# Fitting an antibody Fv to a clam 14-3-3 protein

A leucine at the end of a helix, flanked by acidic residues, marks this site on the 14-3-3 protein beta/alpha-1-like of Ruditapes philippinarum. The binder is an antibody Fv of 222 residues.

Target sequence: MVVFILANNLIANASDIESKVLFLTMSGESNRHIAEIEDENKMETIELARVSYANAFDIARTALSGLNLIRLELALSYSMFYHDIMNDIDRAIEIASSELYCAIAEELDGTEYVTNDAFFQLMRVLKDKIDLWTEENDVDSR

Starting design: VH: EVQLVQSGPELKKPGASVKVSCKASGYTLTNQIINWVRQAPGQGLEWMGWIAMVIDGETYADDFKGRFVFSLDTSVSTAYLQISSLKAEDTAVYYCERRNRDDNWGQGTLVTVSS VL: DIQVTQSPSSLSASVGDRVTITCITSTDVGHRLNWYQQKPGKVPKLLISGATILQPGVPSRFSGSGSGTDFTLTISSLQPEDVATYYCLQIYGLILTFGQGTKVEIK

Computed backbone of the complex, before any changes:
Amino acid sequence: MVVFILANNLIANASDIESKVLFLTMSGESNRHIAEIEDENKMETIELARVSYANAFDIARTALSGLNLIRLELALSYSMFYHDIMNDIDRAIEIASSELYCAIAEELDGTEYVTNDAFFQLMRVLKDKIDLWTEENDVDSR
Amino acid sequence: EVQLVQSGPELKKPGASVKVSCKASGYTLTNQIINWVRQAPGQGLEWMGWIAMVIDGETYADDFKGRFVFSLDTSVSTAYLQISSLKAEDTAVYYCERRNRDDNWGQGTLVTVSS
Amino acid sequence: DIQVTQSPSSLSASVGDRVTITCITSTDVGHRLNWYQQKPGKVPKLLISGATILQPGVPSRFSGSGSGTDFTLTISSLQPEDVATYYCLQIYGLILTFGQGTKVEIK
Repeated sequence: MVVFILANNLIANASDIESKVLFLTMSGESNRHIAEIEDENKMETIELARVSYANAFDIARTALSGLNLIRLELALSYSMFYHDIMNDIDRAIEIASSELYCAIAEELDGTEYVTNDAFFQLMRVLKDKIDLWTEENDVDSR
Repeated sequence: EVQLVQSGPELKKPGASVKVSCKASGYTLTNQIINWVRQAPGQGLEWMGWIAMVIDGETYADDFKGRFVFSLDTSVSTAYLQISSLKAEDTAVYYCERRNRDDNWGQGTLVTVSS
Repeated sequence: DIQVTQSPSSLSASVGDRVTITCITSTDVGHRLNWYQQKPGKVPKLLISGATILQPGVPSRFSGSGSGTDFTLTISSLQPEDVATYYCLQIYGLILTFGQGTKVEIK
């Protein structure tokens, strides 16, 4: 209840692109966490999470640089949603890899630079997740 | 300001190995991508690949898969290029380069391979 | 691999001439193409990034244009200190490719 009311009010009052992406990401995360502990409405709550993440992702890819911290934070949370909740390891790897390597490509371009240490730490976390998930996928001989 | 300082020139015989170093000085290199670029005498620039310290990963151009190995030592902010089984056609200047707001090239390392 | 065709291979022009150098990529690289200048005996120097963005300290007679697959470096009025070899570098995905270079000389 409180998470739903807060997320809806923050999203409705978002004044810029970064804030809108951030609040939609938070809505996705909140609905994902609710779905993990609920039994009765689990599938509906999962769908709310998916829609919130998908909307955030569409906006982020269109309007934010690949070197934007909010965009990369979304990439981690959204890819983990697919891995942990949707059990879709291929899609999780695809989201994380696409966004990580987009960030690398924009770093190589050199027209924009990153000064935030948190961004580089997040790149490492994404890479570690991709490596872990890739190994899980390859070793899955079942 | 970050400066990229490369190791000195090398004279080698065919079949030997060489390891070129590229050390960042001034500030941390751990958040940077290092490109390696080759230039044979009188020839153009060839991109060899990159190594990214932050993700402990590398990519090689097709012509440089095999005998050419990038590595890094994050404790001393140094990237390395190792070339094994040296051939005469490996004679070139080898540059390390990184991109940030100010373009930054190492001074180049001449590797000469001759009998 | 993405291929880059840089033309001409060399050119000779008079001081004050307008000089154009082109790069054509085999695949749409958006704006991810850089231009470098290498004077004899020197390390390469970045002139233009992102196809059009002039780097600090680079004279305003240099300009870049294009996007997608067709890119141009222009020197509006060639100066003696512009004698160099010029390279484009495409940056797309994880792969970088230099053009073969254009040697610019004064007549």

Every structure and outcome here is computed, and nothing has been measured. Binder residues carry the label VH or VL, and unlabelled residues belong to the target. Numbering runs sequentially along each chain and follows no antibody scheme.

At the start, that leucine, L108, lies against VH I33, VH W50 and VL L96. Each trial mutates the working design, meaning the best so far, and is compared with it.

## 1. VH N31I and VL G93H

When VH N31I and VL G93H are introduced, the predicted complex is far weaker. VH N31 hydrogen-bonds to D117 and rests against F120, and isoleucine keeps neither contact. VL H93 loses the glycine's faint touch on A105. Elsewhere, VL R32 leaves A105 and VL N34 loses its bond to the D109 backbone. Either mutation could be responsible, and neither is kept.

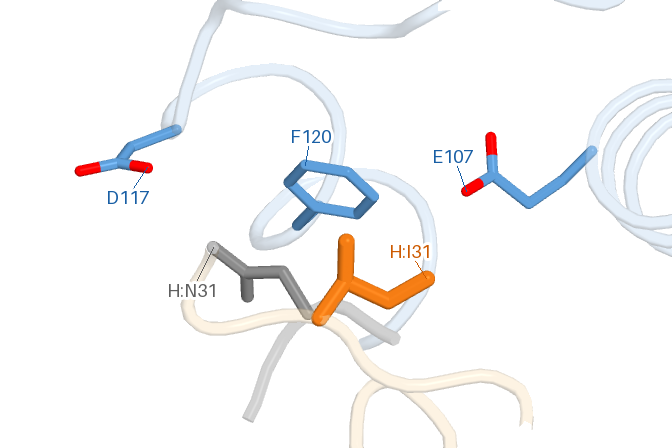
VH N31I, with the old side chain gray, the new one orange, and target E107, D117 and F120 blue. Dashes in these pictures mark polar contacts in a single prediction; the text counts only contacts that most of the models share.

## 2. VH N31D and VH D56G

On this prediction, VH N31D with VH D56G would make binding much weaker. The variant cannot be placed reliably, so its contacts are unknown. VH D31 would put a negative charge beside D117, which suggests repulsion, while VH D56G removes a side chain that only grazes R124.

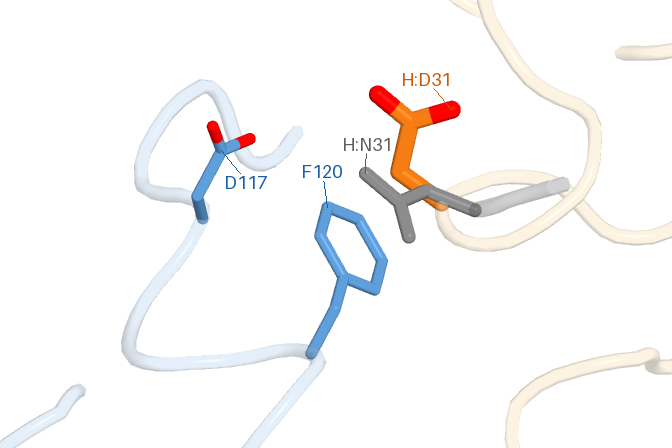
VH N31D with target D117 and F120.

## 3. VL R32Y and VL N34R

With VL R32Y and VL N34R, the modelled association seems to deteriorate sharply, leaving no trustworthy binding geometry. Tyrosine cannot reproduce the salt bridge from VL R32 to E106, and arginine may be too long where VL N34 meets the D109 backbone. Their effects cannot be separated.

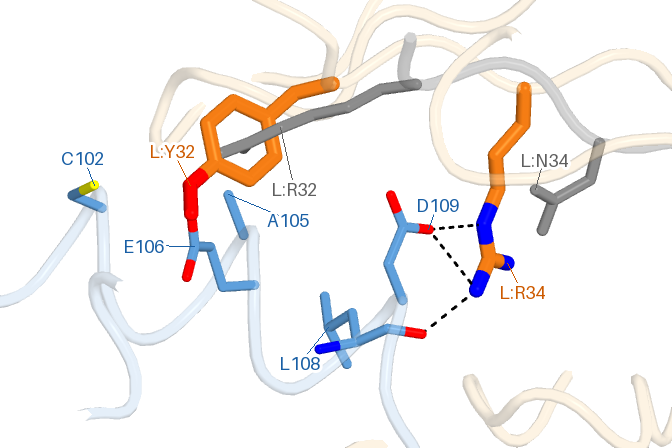
VL R32Y and VL N34R with target C102, A105, E106, L108 and D109.

## 4. VH Q32K and VH R101I

Predicted engagement by the VH Q32K, VH R101I variant wanes. VH position 32 has no lasting target contact before or after. VH I101 still lies against Y113 but lacks the arginine's hydrogen bond. The contacts of VL R32 with A105 and VL N34 with D109 also go, so the cost may not be purely local.

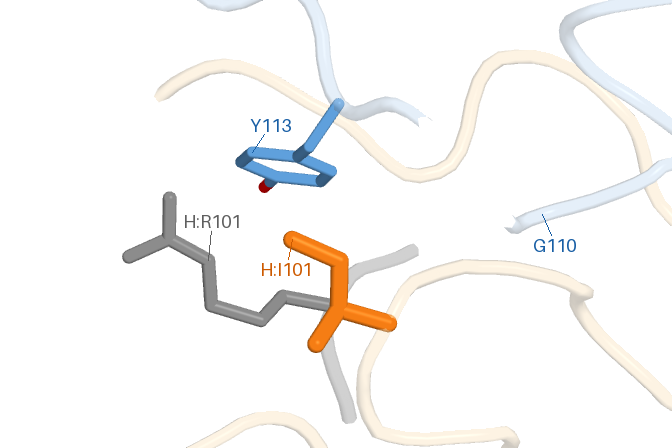
VH R101I with target G110 and Y113.

## 5. VH R99A and VL R32E

The VH R99A, VL R32E mutant is expected to bind far less avidly than the working design, and its position on the target is uncertain. Alanine removes the long side chain lying on G110, and glutamate would face its own charge at E106. Losing two arginines and adding an acid plausibly suits this acidic stretch poorly.

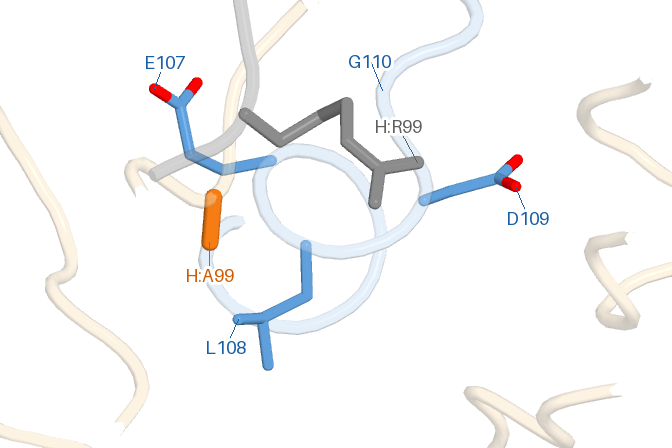
VH R99A, laid onto the earlier design's pose, with target E107, L108, D109 and G110.

## 6. VH I33E and VL R32K

When VH I33E and VL R32K are introduced, the computed complex is far weaker and has no dependable arrangement. VH I33 sits against E107 and L108, where glutamate would bury a charge next to another acid. That looks harsher than VL R32K, which preserves the positive charge near E106, but neither is tested alone.

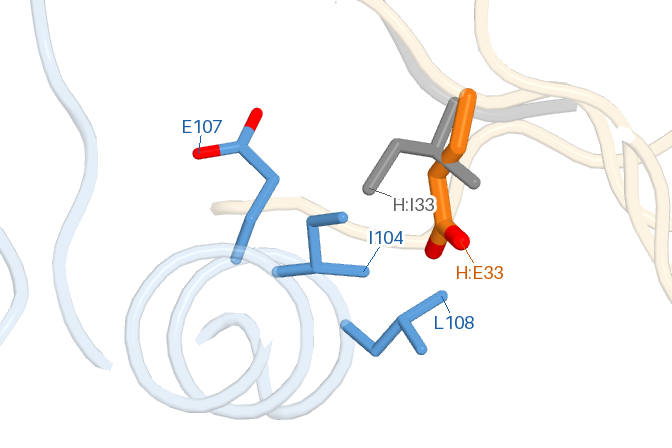
VH I33E, laid onto the earlier design's pose, with target I104, E107 and L108.

## 7. VH R101N and VL L96G

On this prediction, VH R101N with VL L96G would weaken binding. The short asparagine only brushes Y113, where arginine both packs and hydrogen-bonds, and VL G96 no longer reaches L108. Reduced packing at both places is a reasonable explanation.

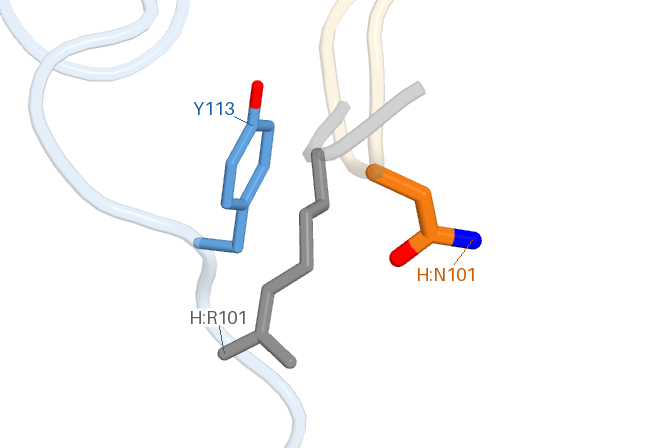
VH R101N with target Y113.

## 8. VL I91V and VL L96W

With VL I91V and VL L96W, the modelled association seems to deteriorate. Valine retains little of the isoleucine's contact with D109, while tryptophan covers D109 as well as L108. VL R32 loses A105 and VL N34 loses its D109 backbone bond, so the larger ring may displace its neighbours. The starting design remains the working design.

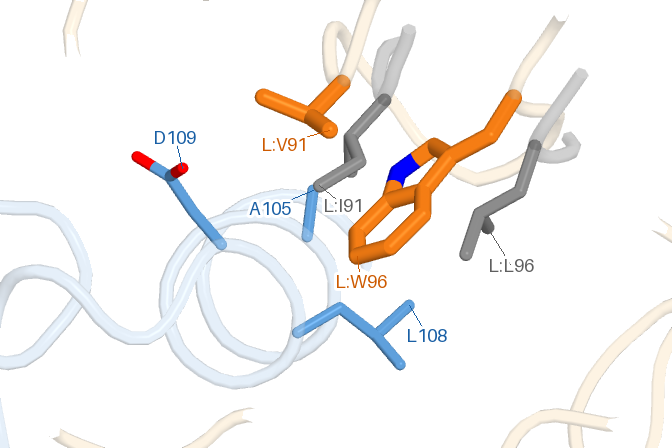
VL L96W and VL I91V with target A105, L108 and D109.

## 9. VH G57E

Predicted engagement by the VH G57E variant intensifies. The glycine has no stable contact, whereas glutamate lies against Y101, hydrogen-bonds to it and forms a salt bridge with K127. A carboxylate suits a spot offering both a hydroxyl and a positive charge. These gains apparently outweigh the loss of VL R32 packing on A105 and the VL N34 bond to D109. The mutation is carried forward.

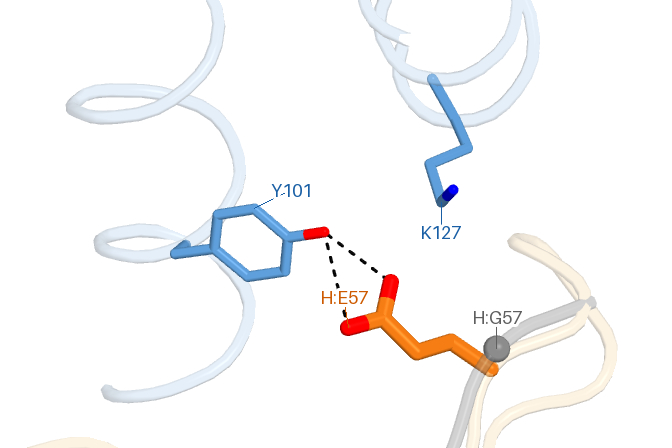
VH G57E with target Y101 and K127.

## 10. VH N31W and VH W50F

The VH N31W, VH W50F mutant is expected to bind far less avidly than the working design. VH position 31 touches F120 before and after, and VH F50 meets I104 and L108 as the tryptophan does. The contacts do not explain this large loss.

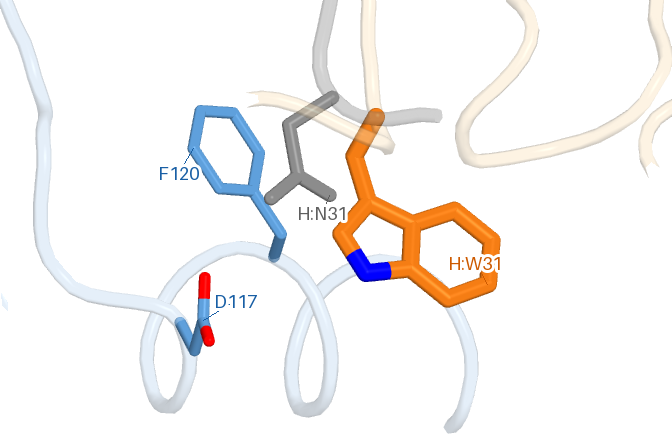
VH N31W with target D117 and F120.

## 11. VH V54L and VH E57G

When VH V54L and VH E57G are introduced, the predicted complex is much weaker and cannot be reliably positioned. Leucine adds bulk where valine meets F120 and M123, and glycine removes the links to Y101 and K127. Trial 9 makes the missing glutamate the likelier cause.

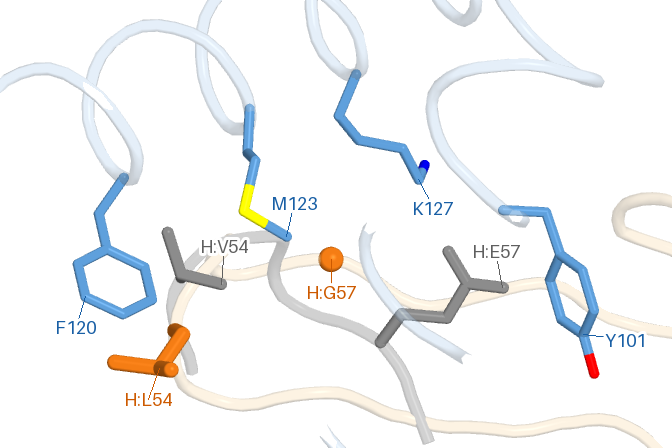
VH V54L and VH E57G with target Y101, F120, M123 and K127.

## 12. VL G93N and VL L94V

On this prediction, VL G93N with VL L94V would make binding stronger. VL N93 skims A105, where glycine skims both A105 and L108. VL V94 keeps Y101 and I104 but releases A105. Meanwhile VL R32 gains packing against A105 and E106 and a hydrogen bond to the A105 backbone. The smaller valine may let the neighbouring loop settle closer, though the credit belongs to the pair. Both are kept.

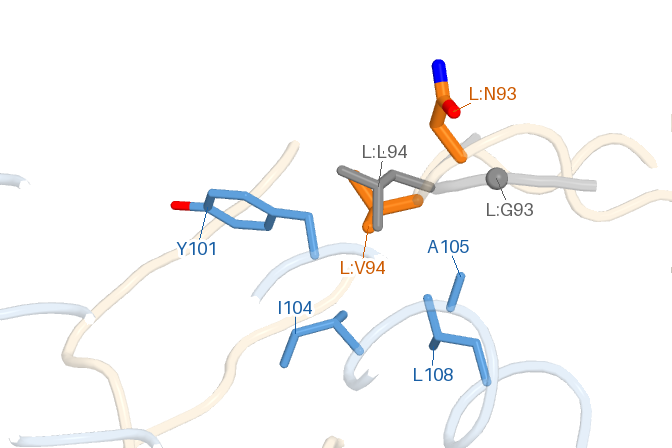
VL L94V and VL G93N with target Y101, I104, A105 and L108.

## 13. VH I33E and VL R32Y

With VH I33E and VL R32Y, the modelled association seems to deteriorate severely, and no credible placement emerges. Glutamate replaces an isoleucine that now touches I104, E107 and L108, while tyrosine replaces the arginine bonded to A105 and E106. As in trial 6, a buried acid is a plausible problem.

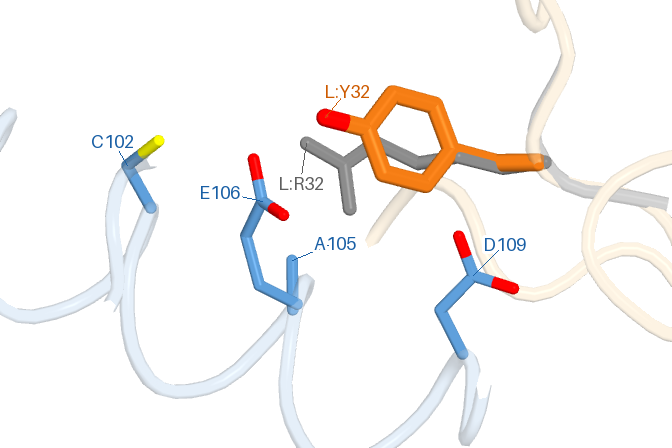
VL R32Y, laid onto the earlier design's pose, with target C102, A105, E106 and D109.

## 14. VH M53K and VH V54L

Predicted engagement by the VH M53K, VH V54L variant persists about unchanged. VH position 53 only grazes R124 either way. VH L54 keeps F120 and M123 and bonds through its backbone to R124, which also gains a salt bridge from VH D56. However, VH I55 loses L100 and M123, and VH E57 loses its salt bridge to K127. Gains and losses appear to cancel, and the pair is not adopted.

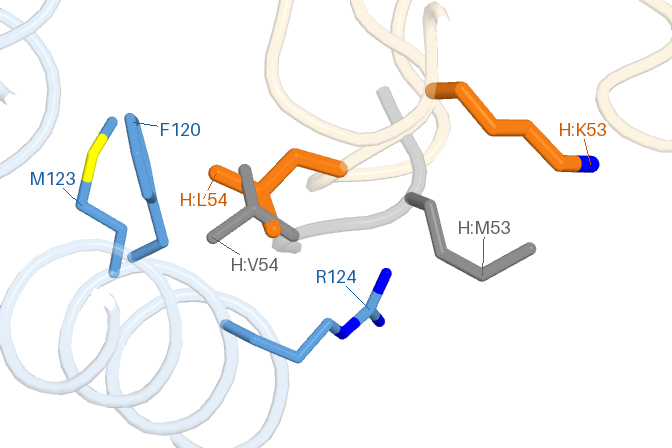
VH V54L and VH M53K with target F120, M123 and R124.

## 15. VH R101P and VL R32L

The VH R101P, VL R32L mutant is expected to bind more avidly than the working design. Proline stays against Y113 without the hydrogen bond, and neighbouring VH N100 now bonds to E107 and nestles against E107 and Y113. Proline's restricted backbone may favor this loop shape. VL L32 gives up A105 and the E106 salt bridge to lie against D109, so that bridge is dispensable in this setting. Both mutations are carried forward, with their separate contributions unknown.

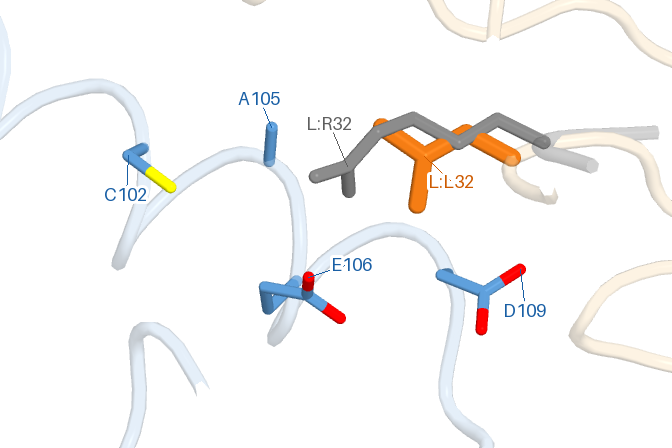
VL R32L with target C102, A105, E106 and D109.

## 16. VH E57G and VL L96D

When VH E57G and VL L96D are introduced, the computed complex is far weaker, with no reliable geometry. Glycine again removes the partner of Y101 and K127, and aspartate puts a charge where leucine covers L108. Both changes could plausibly hurt.

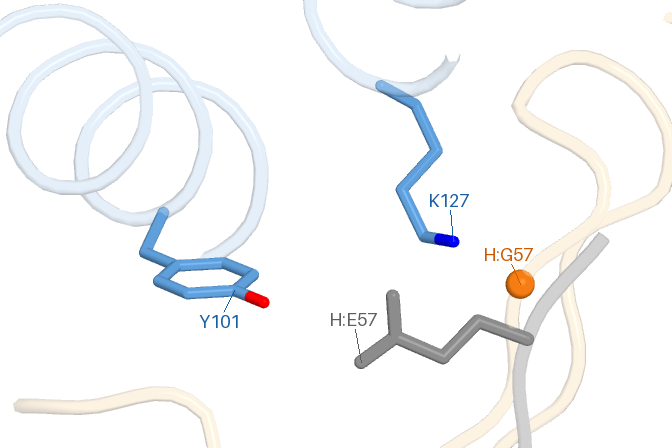
VH E57G with target Y101 and K127.

## 17. VH R99K and VL Q55R

On this prediction, VH R99K with VL Q55R would leave binding about the same. Lysine keeps the arginine's packing on L108 and G110 and its bond to the L108 backbone, but loses the bond to the D109 backbone. VL R55 bonds to the G110 backbone, whereas glutamine has no lasting contact. One bond may offset the other, and the working design stands.

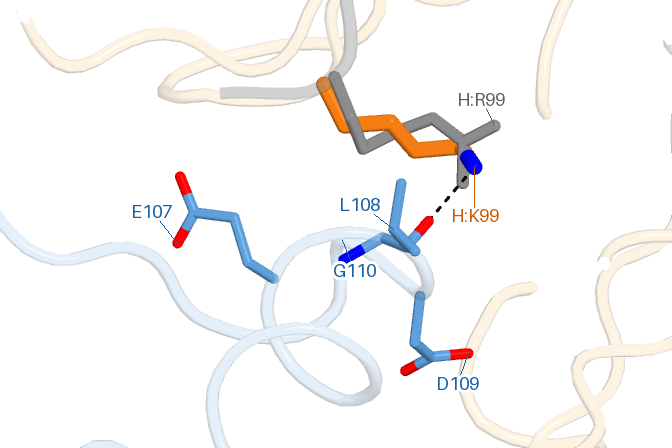
VH R99K with target E107, L108, D109 and G110.

## What this target wants from a binder

The best design carries VH G57E, VH R101P, VL R32L, VL G93N and VL L94V. It is predicted to bind far better than the start, with a confidently modelled interface.

Final design: VH: EVQLVQSGPELKKPGASVKVSCKASGYTLTNQIINWVRQAPGQGLEWMGWIAMVIDEETYADDFKGRFVFSLDTSVSTAYLQISSLKAEDTAVYYCERRNPDDNWGQGTLVTVSS VL: DIQVTQSPSSLSASVGDRVTITCITSTDVGHLLNWYQQKPGKVPKLLISGATILQPGVPSRFSGSGSGTDFTLTISSLQPEDVATYYCLQIYNVILTFGQGTKVEIK

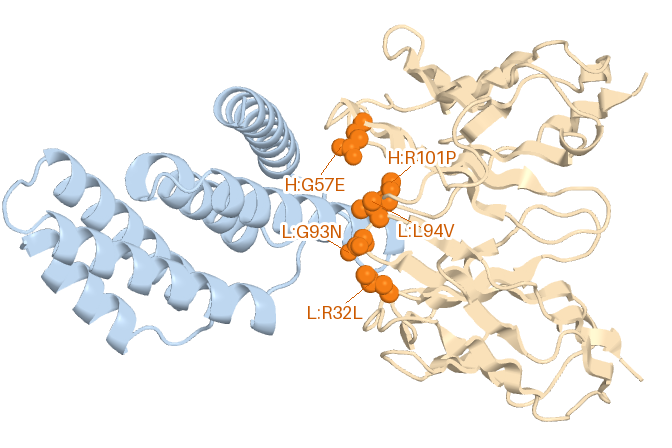
The whole final complex, with the target pale blue, the binder pale orange and side chains that differ from the start as orange spheres.

The predictions favor a hydrophobic centre around I104 and L108, supplied by VH I33, VH W50, VL I91, VL V94 and VL L96. VH V54 and VH I55 extend this nonpolar cover toward F120 and M123. Beside it, glutamate at VH 57 pairs with Y101 and K127, the only gain traced to a single mutation.

From E107 to Y113, they favor hydrogen bonds and close fit. VH R99 reaches the target backbone, VH N100 bonds to E107, VL N34 to D109, and VL S49 and VL G50 to T111. An acidic surface does not need arginine everywhere, since proline at VH 101 and leucine at VL 32 together do better than two arginines.

The predictions argue against acids at VH 33 or VL 96, glycine at VH 57, and drastic size changes at VL 96. Keeping VH N31 and VH W50 is also prudent. Apart from VH 57, these cautions rest on paired mutations, so they are less certain for any one position.